# Mutating a minibinder against glycine cleavage system H protein

The target is the glycine cleavage system H protein from Carnobacteriaceae.

Target sequence: MTEKKRYYTEEHEWVEIIEGNTARVGITEHAQEQLGDIVFVDYTSDLQEVAVGDDIVTVESVKSVSDVYAPVSGTVTKQNEQLADAPETVNVSAMDQGWMIEMEISDPSELKHLMDEEAYQAFLAEEEA

Starting binder: SLYEIQKEKLENIGRIFGAMNRILKRYEKDPKSVTPAYIDRLRHLIRSLLGEFFSEKDMEEIDKYIDNLLKSKDFKEALEKLAEYIWERR

The predicted pose of the binder on its target:
């Protein structure tokens, strides 16, 4: 069986490799907990090509508004249109049904700068201490 | 302090105006995508951010402006009137 590989940013975004260079991007369970009730998930551009750090989504919650940044460079192939009608999907299923974009990664070497699961959990423990 | 309370109110109004601008842009691209459920989420945001700063009477009037958004012949004008009311009552 092939395990899906996830990478994480310090801004609490995740990248999950589905097959080859095809990946999904979203925010972590921790991020949705900090945001609270999400009321809008708005895609900030007509996404095609993105570079690391580009704004891809604005998330509005009752507590705050946050930008989601492209964790890797590539071509956006899908936006999760379910989130327009059901933004709470991010609250209840951040790491699965709450994915925000699907993309083709143009430079897989950029993944080496991201955290794996163990590193992200350590990062969270230190941030909360 | 009164300064910190006023600052929070103005920041919350700014967030609401930002959300309204994004909703207007969504409407201009596809009016059908701004559904009653979508407008109910705007109502929820407004109540969450302004409920402790505005009187019950002001919030009742705001609800009336919100109720009119999808009934209006001119969505942009209706949204601008809601924003104007919020600003005038700040």
């Amino acid at each position: 069986m092939t395990e899906k590989k996830r990478y994480y940013t310090e801004e609490h975004e995740w990248v999950e490799i589905i097959e080859g260079n095809t990946a999904r991007v979203g925010i972590t369970e921790h991020a949705q907990e900090q945001l609270g009730d999400i009321v809008f998930v708005d895609y900030t551009s007509d996404l095609q090509e993105v570079a690391v750090g580009d704004d891809i989504v604005t998330v509005e919650s009752v507590k705050s508004v946050s930008d989601v940044y492209a964790p890797v460079s590539g071509t956006v192939t899908k936006q999760n249109e379910q989130l327009a009608d059901a933004p709470e999907t991010v609250n209840v299923s951040a790491m699965d049904q709450g994915w925000m974009i699907e993309m083709e990664i143009s430079d897989p070497s950029e993944l080496k700068h991201l955290m794996d699961e163990e590193a992200y959990q350590a990062f969270l423990a230190e941030e909360e201490a | 302090s009164l300064y910190e309370i006023q600052k929070e109110k103005l920041e919350n109004i700014g967030r609401i105006f930002g959300a309204m601008n994004r909703i207007l842009k969504r409407y201009e691209k596809d009016p059908k995508s701004v559904t009653p459920a979508y407008i109910d989420r705007l109502r929820h945001l407004i109540r969450s951010l302004l409920g402790e700063f505005f009187s019950e009477k002001d919030m009742e009037e705001i609800d009336k402006y919100i109720d009119n958004l999808l009934k209006s012949k001119d969505f942009k004008e209706a949204l601008e009137k809601l924003a104007e009311y919020i600003w005038e009552r700040r």

All structures, and all judgments of whether a mutation helps binding, are computed rather than measured.

## p.Arg41Ile

After p.Arg41Ile, the interface is predicted to be far less stable than in the starting design, our first template. On binder helix 2, Arg41 hydrogen-bonds to the target backbone at Val39, Ala84 and Asp85 and lies against Val39, Phe40 and Pro87. An isoleucine side chain cannot donate hydrogen bonds, which may matter, but the mutant has no reliable pose to inspect. The template stays.

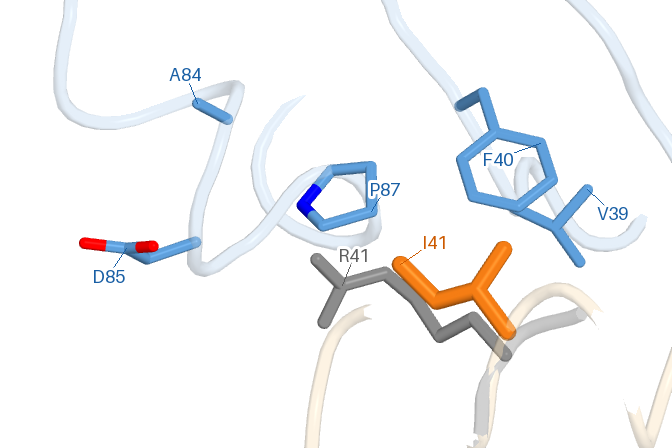
The p.Arg41Ile mutant laid onto the template's pose, with the old side chain gray, the new one orange, and target Val39, Phe40, Ala84, Asp85 and Pro87 blue. In every panel, a dashed line is a polar contact in that particular model; some don't hold up in repeat predictions, and the text doesn't count them.

## p.Arg41Glu

Against the template, p.Arg41Glu is predicted to make a much poorer binder. Again the complex cannot be modelled with confidence. Glutamate would put a negative charge beside the target's backbone carbonyls and Asp85, so repulsion probably replaces the arginine's hydrogen bonding. The mutation is dropped.

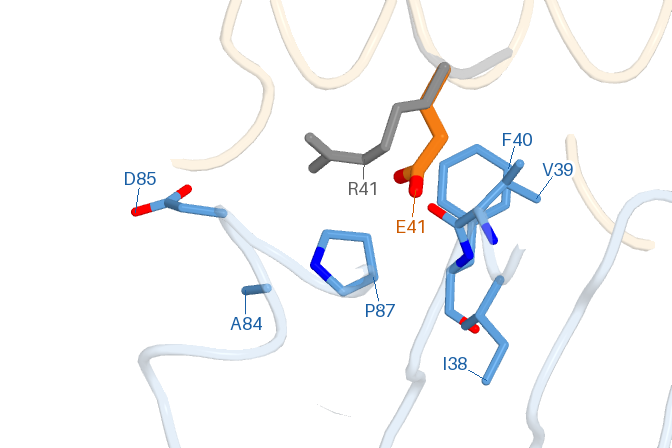
The p.Arg41Glu mutant laid onto the template's pose, near target Val39, Phe40, Ala84 and Asp85.

## p.Arg22Asn

With p.Arg22Asn installed, the binder is expected to be inferior. Arg22, on binder helix 1, forms salt bridges with target Asp42 and Glu60. Asparagine is neutral and presumably too short to span these carboxylates, although the mutant's placement is uncertain. Arg22 stays.

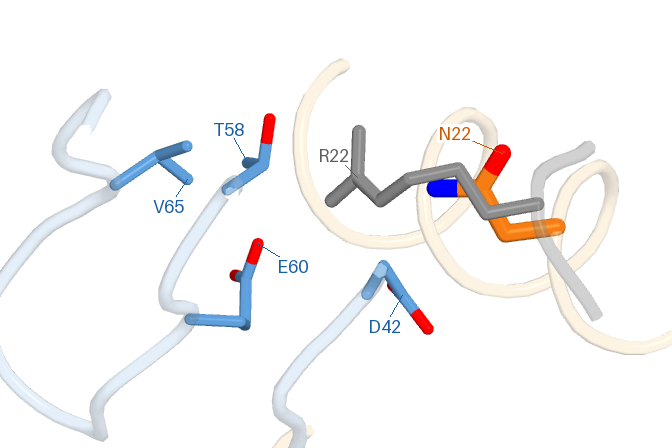
The p.Arg22Asn site with target Asp42, Thr58, Glu60 and Val65.

## p.Arg15Gln

Swap in p.Arg15Gln and predicted binding weakens. From helix 1, binder Arg15 pairs with target Glu60 and hydrogen-bonds to the backbone of Ser61, Lys63 and Ser64. No dependable pose emerges for the mutant. Glutamine can still donate hydrogen bonds, so the result suggests that arginine's charge or reach matters. We keep Arg15.

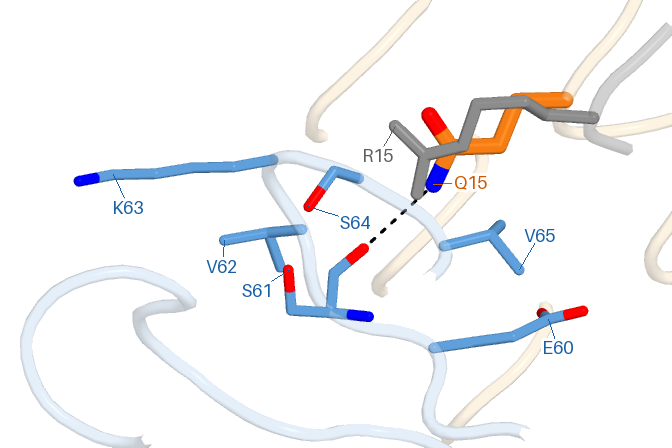
The p.Arg15Gln site beside the target stretch from Glu60 to Val65.

## p.Arg41Asn

The modelled interface is more stable after p.Arg41Asn. Binder Asn41 still rests against target Val39, Phe40 and Pro87, though without the arginine's backbone hydrogen bonds. Nearby, binder Thr35, in a loop, gains a hydrogen bond to target Asp85, and both it and binder Ala37 settle against that residue.

A compact, neutral amide may let this end of helix 2 seat better, while suiting the polar backbone more than isoleucine or glutamate does. That apparently outweighs losing binder Arg15's bond to target Ser64 and binder Arg22's packing against target Asp42. This mutant becomes the template.

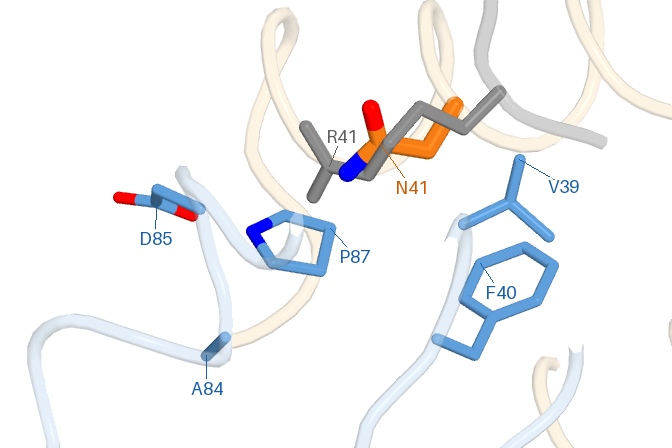
The p.Arg41Asn site among target Val39, Phe40, Ala84, Asp85 and Pro87.

## p.Leu49Ile

Relative to the new template, p.Leu49Ile is predicted to leave binding about the same. Leu49, on binder helix 2, only grazes target Val62, whereas isoleucine makes fuller contact. Meanwhile binder Arg15 loses its hydrogen bond to the backbone of target Lys63. The changes may cancel, or neither may count for much. Leu49 is retained.

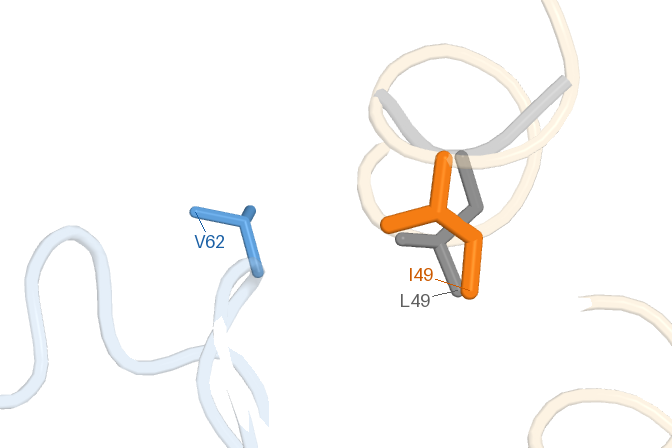
The p.Leu49Ile site next to target Val62.

## p.Ala19Thr + p.Leu69Ile

With p.Ala19Thr + p.Leu69Ile in place, the binder is expected to be superior. Ala19, on binder helix 1, scarcely reaches target Phe40 and Glu60. Threonine fits against both and hydrogen-bonds to Glu60, its methyl and hydroxyl suiting a spot that is part aromatic and part acidic. Elsewhere, binder Arg26 gains a salt bridge to target Asp42, binder Tyr38 meets target Ala84, and binder Asn41 bonds to the backbone of target Val39, while binder His44 loses a hydrogen bond to target Asp37.

Position 69, on binder helix 3, has no persistent target contact before or after. Thr19 is thus the likelier contributor, but neither mutation is tested alone. Both enter the template.

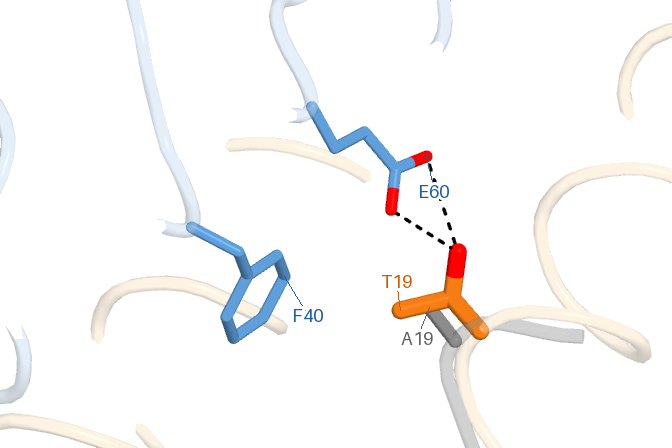
The p.Ala19Thr site with target Phe40 and Glu60.

## p.Lys57Glu

Swap in p.Lys57Glu and the design is predicted to bind much like the template. Neither lysine nor glutamate at this helix 3 position engages the target consistently, which probably explains why a charge reversal is tolerated. It is not carried forward.

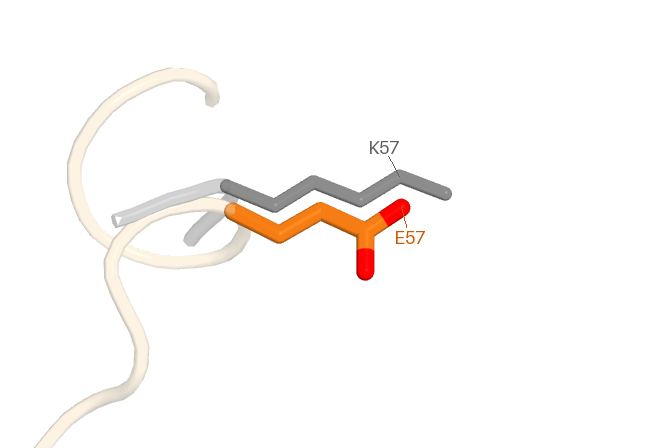
The p.Lys57Glu site, with no target residue near enough to draw.

## p.Arg26Phe + p.Tyr38Asn

The computed interface is far less stable after p.Arg26Phe + p.Tyr38Asn. In the template, target Asp42 takes a salt bridge from binder Arg26 on helix 1 and a hydrogen bond from binder Tyr38 on helix 2, whose ring lies against target Phe40 and Ala84. Phenylalanine removes the charge and asparagine the ring. Either could be costly, and the mutant gives no trustworthy pose. Neither is kept.

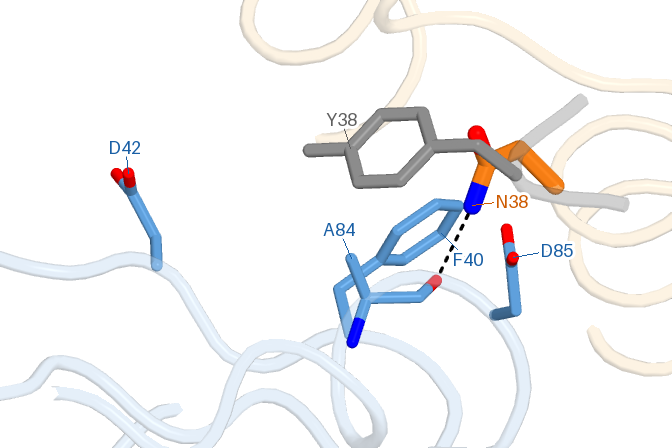
The p.Tyr38Asn site with target Phe40, Asp42, Ala84 and Asp85.

## p.Arg22Trp

Against the template, p.Arg22Trp is predicted to give a far poorer binder. The indole finds contacts with target Thr58, Glu60 and Val65, but the salt bridges to Asp42 and Glu60 are gone. Binder Tyr38 also leaves target Ala84, and binder Asn41 loses its bonds to the target backbone at Val39 and Ala84. Together with p.Arg22Asn, this suggests that the acidic patch needs a positive partner, for which bulk is no substitute. Arg22 remains.

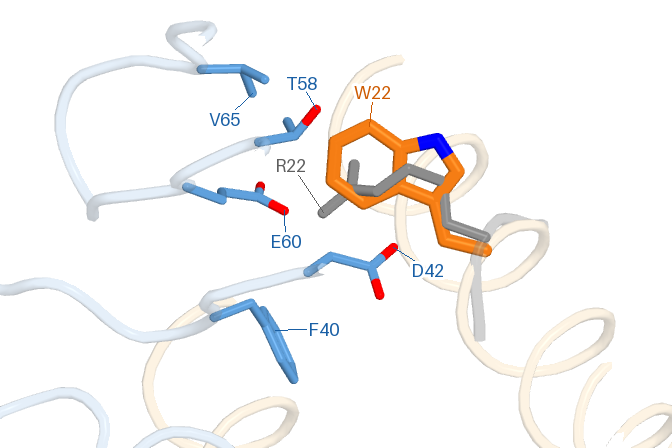
The p.Arg22Trp site with target Asp42, Thr58, Glu60 and Val65.

## p.Ile23Lys + p.Arg26Ser + p.Ser48Asp

Carrying p.Ile23Lys + p.Arg26Ser + p.Ser48Asp, the binder is expected to be greatly inferior. On helix 1, binder position 23 trades its packing against target Phe40 for a salt bridge to Asp42. That aspartate loses its pairing with binder Arg22, and binder Ser26 hardly reaches it. On helix 2, binder Asp48 only brushes target Val62, where serine sits snugly.

The new ion pair seems poor compensation, and a carboxylate is an awkward neighbour for valine, but the individual effects cannot be separated. The template is unchanged.

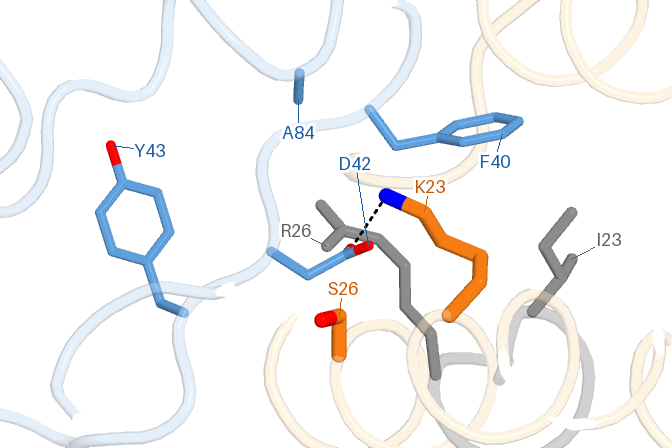
The p.Arg26Ser and p.Ile23Lys sites with target Phe40, Asp42, Tyr43 and Ala84.

## p.Thr35Ile + p.Asn41Gly

Introduce p.Thr35Ile + p.Asn41Gly and predicted binding ends up much weaker. Isoleucine lacks the hydroxyl that binder Thr35 offers target Asp85. Glycine removes the amide that, in this template, bonds to the target backbone at Val39 and Ala84, along with its packing on Phe40 and Pro87, and may also loosen helix 2. With no reliable pose, these remain inferences. Both mutations are discarded.

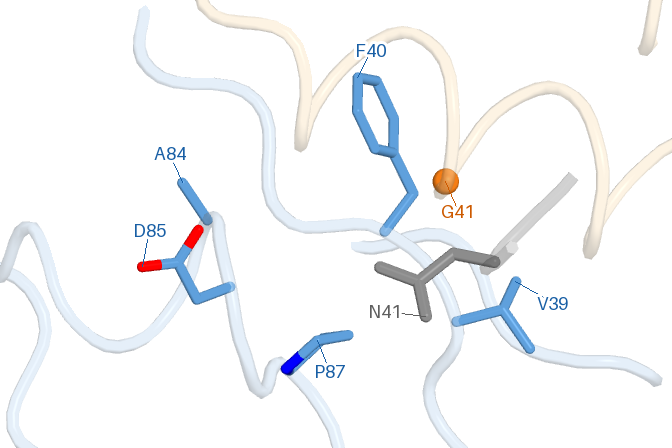
The p.Asn41Gly site with target Val39, Phe40, Ala84 and Pro87.

## p.Thr35Arg + p.Ala37Lys + p.Leu45Lys

After p.Thr35Arg + p.Ala37Lys + p.Leu45Lys, the interface is predicted to be much less stable. Binder Thr35 and Ala37 fit closely against target Asp85, where long side chains might crowd despite their complementary charge. Leu45, on binder helix 2, covers target Val39 and Glu60, so lysine there risks burying a charge against valine. The mutant cannot be placed confidently, and no single cause can be assigned. None is adopted.

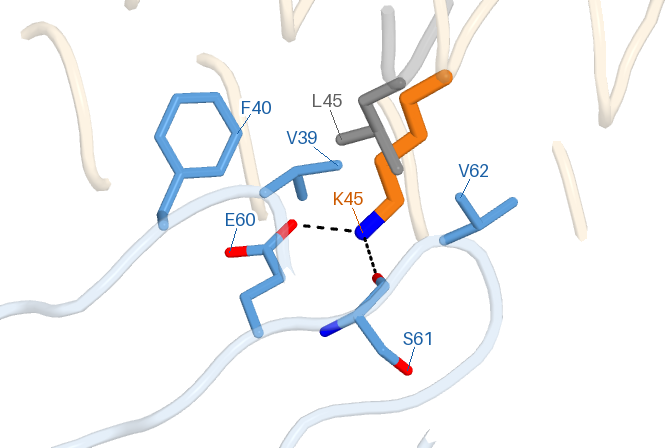
The p.Leu45Lys site with target Val39, Phe40, Glu60 and Val62.

## p.Arg26Leu

Compared with the template, p.Arg26Leu is predicted to leave a much poorer binder. The salt bridge to target Asp42 gives way to a glancing contact, and target Ala84 loses both its packing with binder Tyr38 and its backbone bond with binder Asn41. This single mutation implicates position 26 directly, perhaps because a positive charge near Asp42 helps steady the neighbouring contacts. Leucine is rejected.

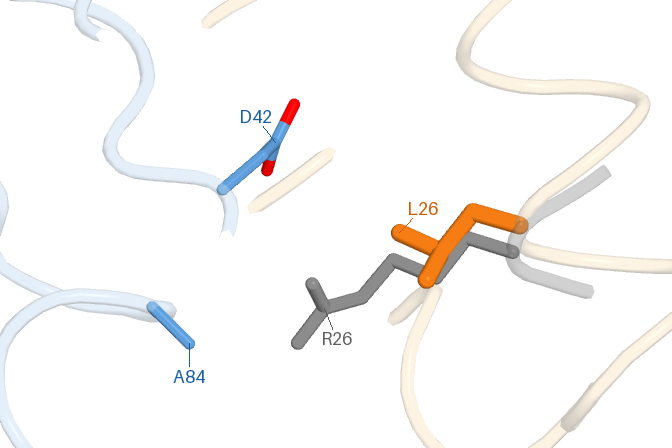
The p.Arg26Leu site with target Asp42 and Ala84.

## p.Arg26Lys + p.His44Lys + p.Ser48Ala

With p.Arg26Lys + p.His44Lys + p.Ser48Ala installed, we expect a superior binder. Binder Lys26 only skims target Asp42 and Ala84, so the salt bridge itself is dispensable here; unlike leucine, however, lysine preserves the charge. On helix 2, binder Lys44 keeps histidine's contact with target Val39 but not with Asp37, and binder Ala48 stays against target Val62, plausibly a better match for it than a hydroxyl.

Binder Arg22 also gains contact with target Thr58, and binder Leu45 with target Phe40. This extra packing may help, though the contacts do not reveal which mutation is responsible. All three pass into the template.

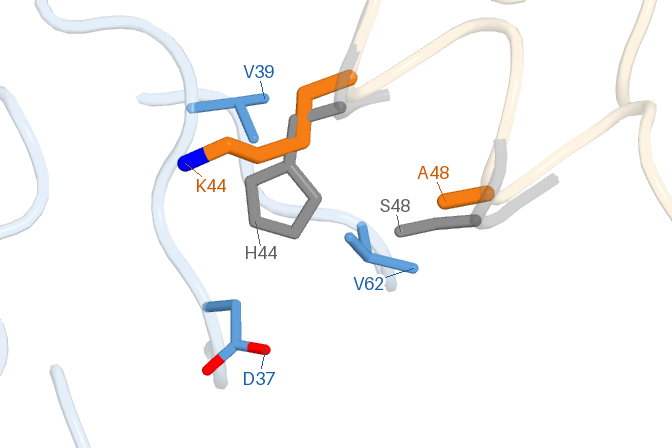
The p.His44Lys and p.Ser48Ala sites with target Asp37, Val39 and Val62.

## p.Arg15Ile + p.Leu45His + p.Ala48Val

Swap in p.Arg15Ile + p.Leu45His + p.Ala48Val and computed binding is far weaker. Binder Ile15 makes no lasting target contact, giving up arginine's hold on target Glu60 and the backbone from Ser61 to Lys63. Binder His45 hydrogen-bonds to target Glu60 but shifts its packing from Phe40 toward Val62, which binder Val48 still touches. A new salt bridge from binder Lys26 to target Asp42 does not rescue the mutant. Given p.Arg15Gln, losing the arginine probably contributes. The template stands.

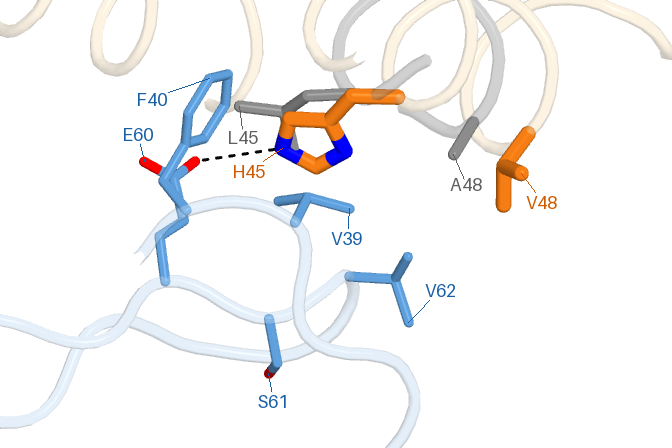
The p.Leu45His and p.Ala48Val sites with target Val39, Phe40, Glu60 and Val62.

## p.Thr19Tyr + p.Arg22Tyr

The modelled interface is far less stable after p.Thr19Tyr + p.Arg22Tyr. Binder Thr19 and Arg22 lie a helical turn apart and both engage target Glu60. Two large rings would probably crowd that spot while removing the charge that pairs with target Asp42 and Glu60, though there is no convincing pose to confirm it. Neither is kept.

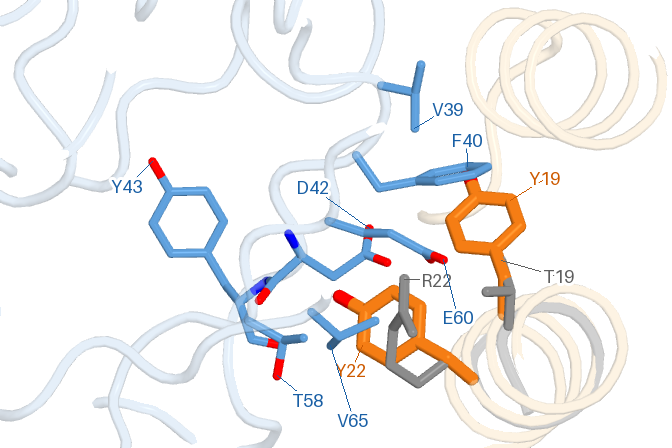
The p.Thr19Tyr + p.Arg22Tyr mutant laid onto the template's pose, near target Phe40, Asp42, Thr58 and Glu60.

## The final design and what the target favors

The best design carries p.Ala19Thr + p.Arg26Lys + p.Arg41Asn + p.His44Lys + p.Ser48Ala + p.Leu69Ile. It is predicted to bind far better than the starting design, through a confidently modelled interface.

Final binder: SLYEIQKEKLENIGRIFGTMNRILKKYEKDPKSVTPAYIDNLRKLIRALLGEFFSEKDMEEIDKYIDNILKSKDFKEALEKLAEYIWERR

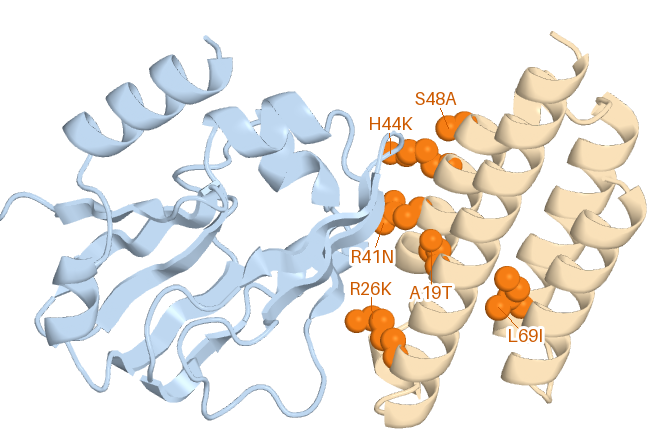
The final complex, with the target pale blue, the binder pale orange and the side chains that differ from the start as orange spheres.

On binder helix 1, the predictions favor positive charge facing target Asp42 and Glu60: arginine at binder positions 15 and 22, and lysine or arginine at 26. Among these sit binder Thr19, small and able to hydrogen-bond, and Ile23, a nonpolar partner for target Phe40.

On helix 2, they favor compact, neutral asparagine at binder position 41, against target Val39, Phe40 and Pro87. The preferred design also covers target Phe40 with binder Tyr38 and Leu45, meets target Val62 with binder Ala48, and keeps the small binder residues Thr35 and Ala37 beside target Asp85. Support for these further choices, as for Thr19 and Ile23, comes only from contacts and combined mutations.

The predictions argue against neutral replacements at binder positions 15, 22 and 26, and against isoleucine or glutamate at 41. More tentatively, they disfavor glycine at 41, bulk at 19, and charges at 23, 45 or 48, where the binder covers the target's hydrophobic side chains.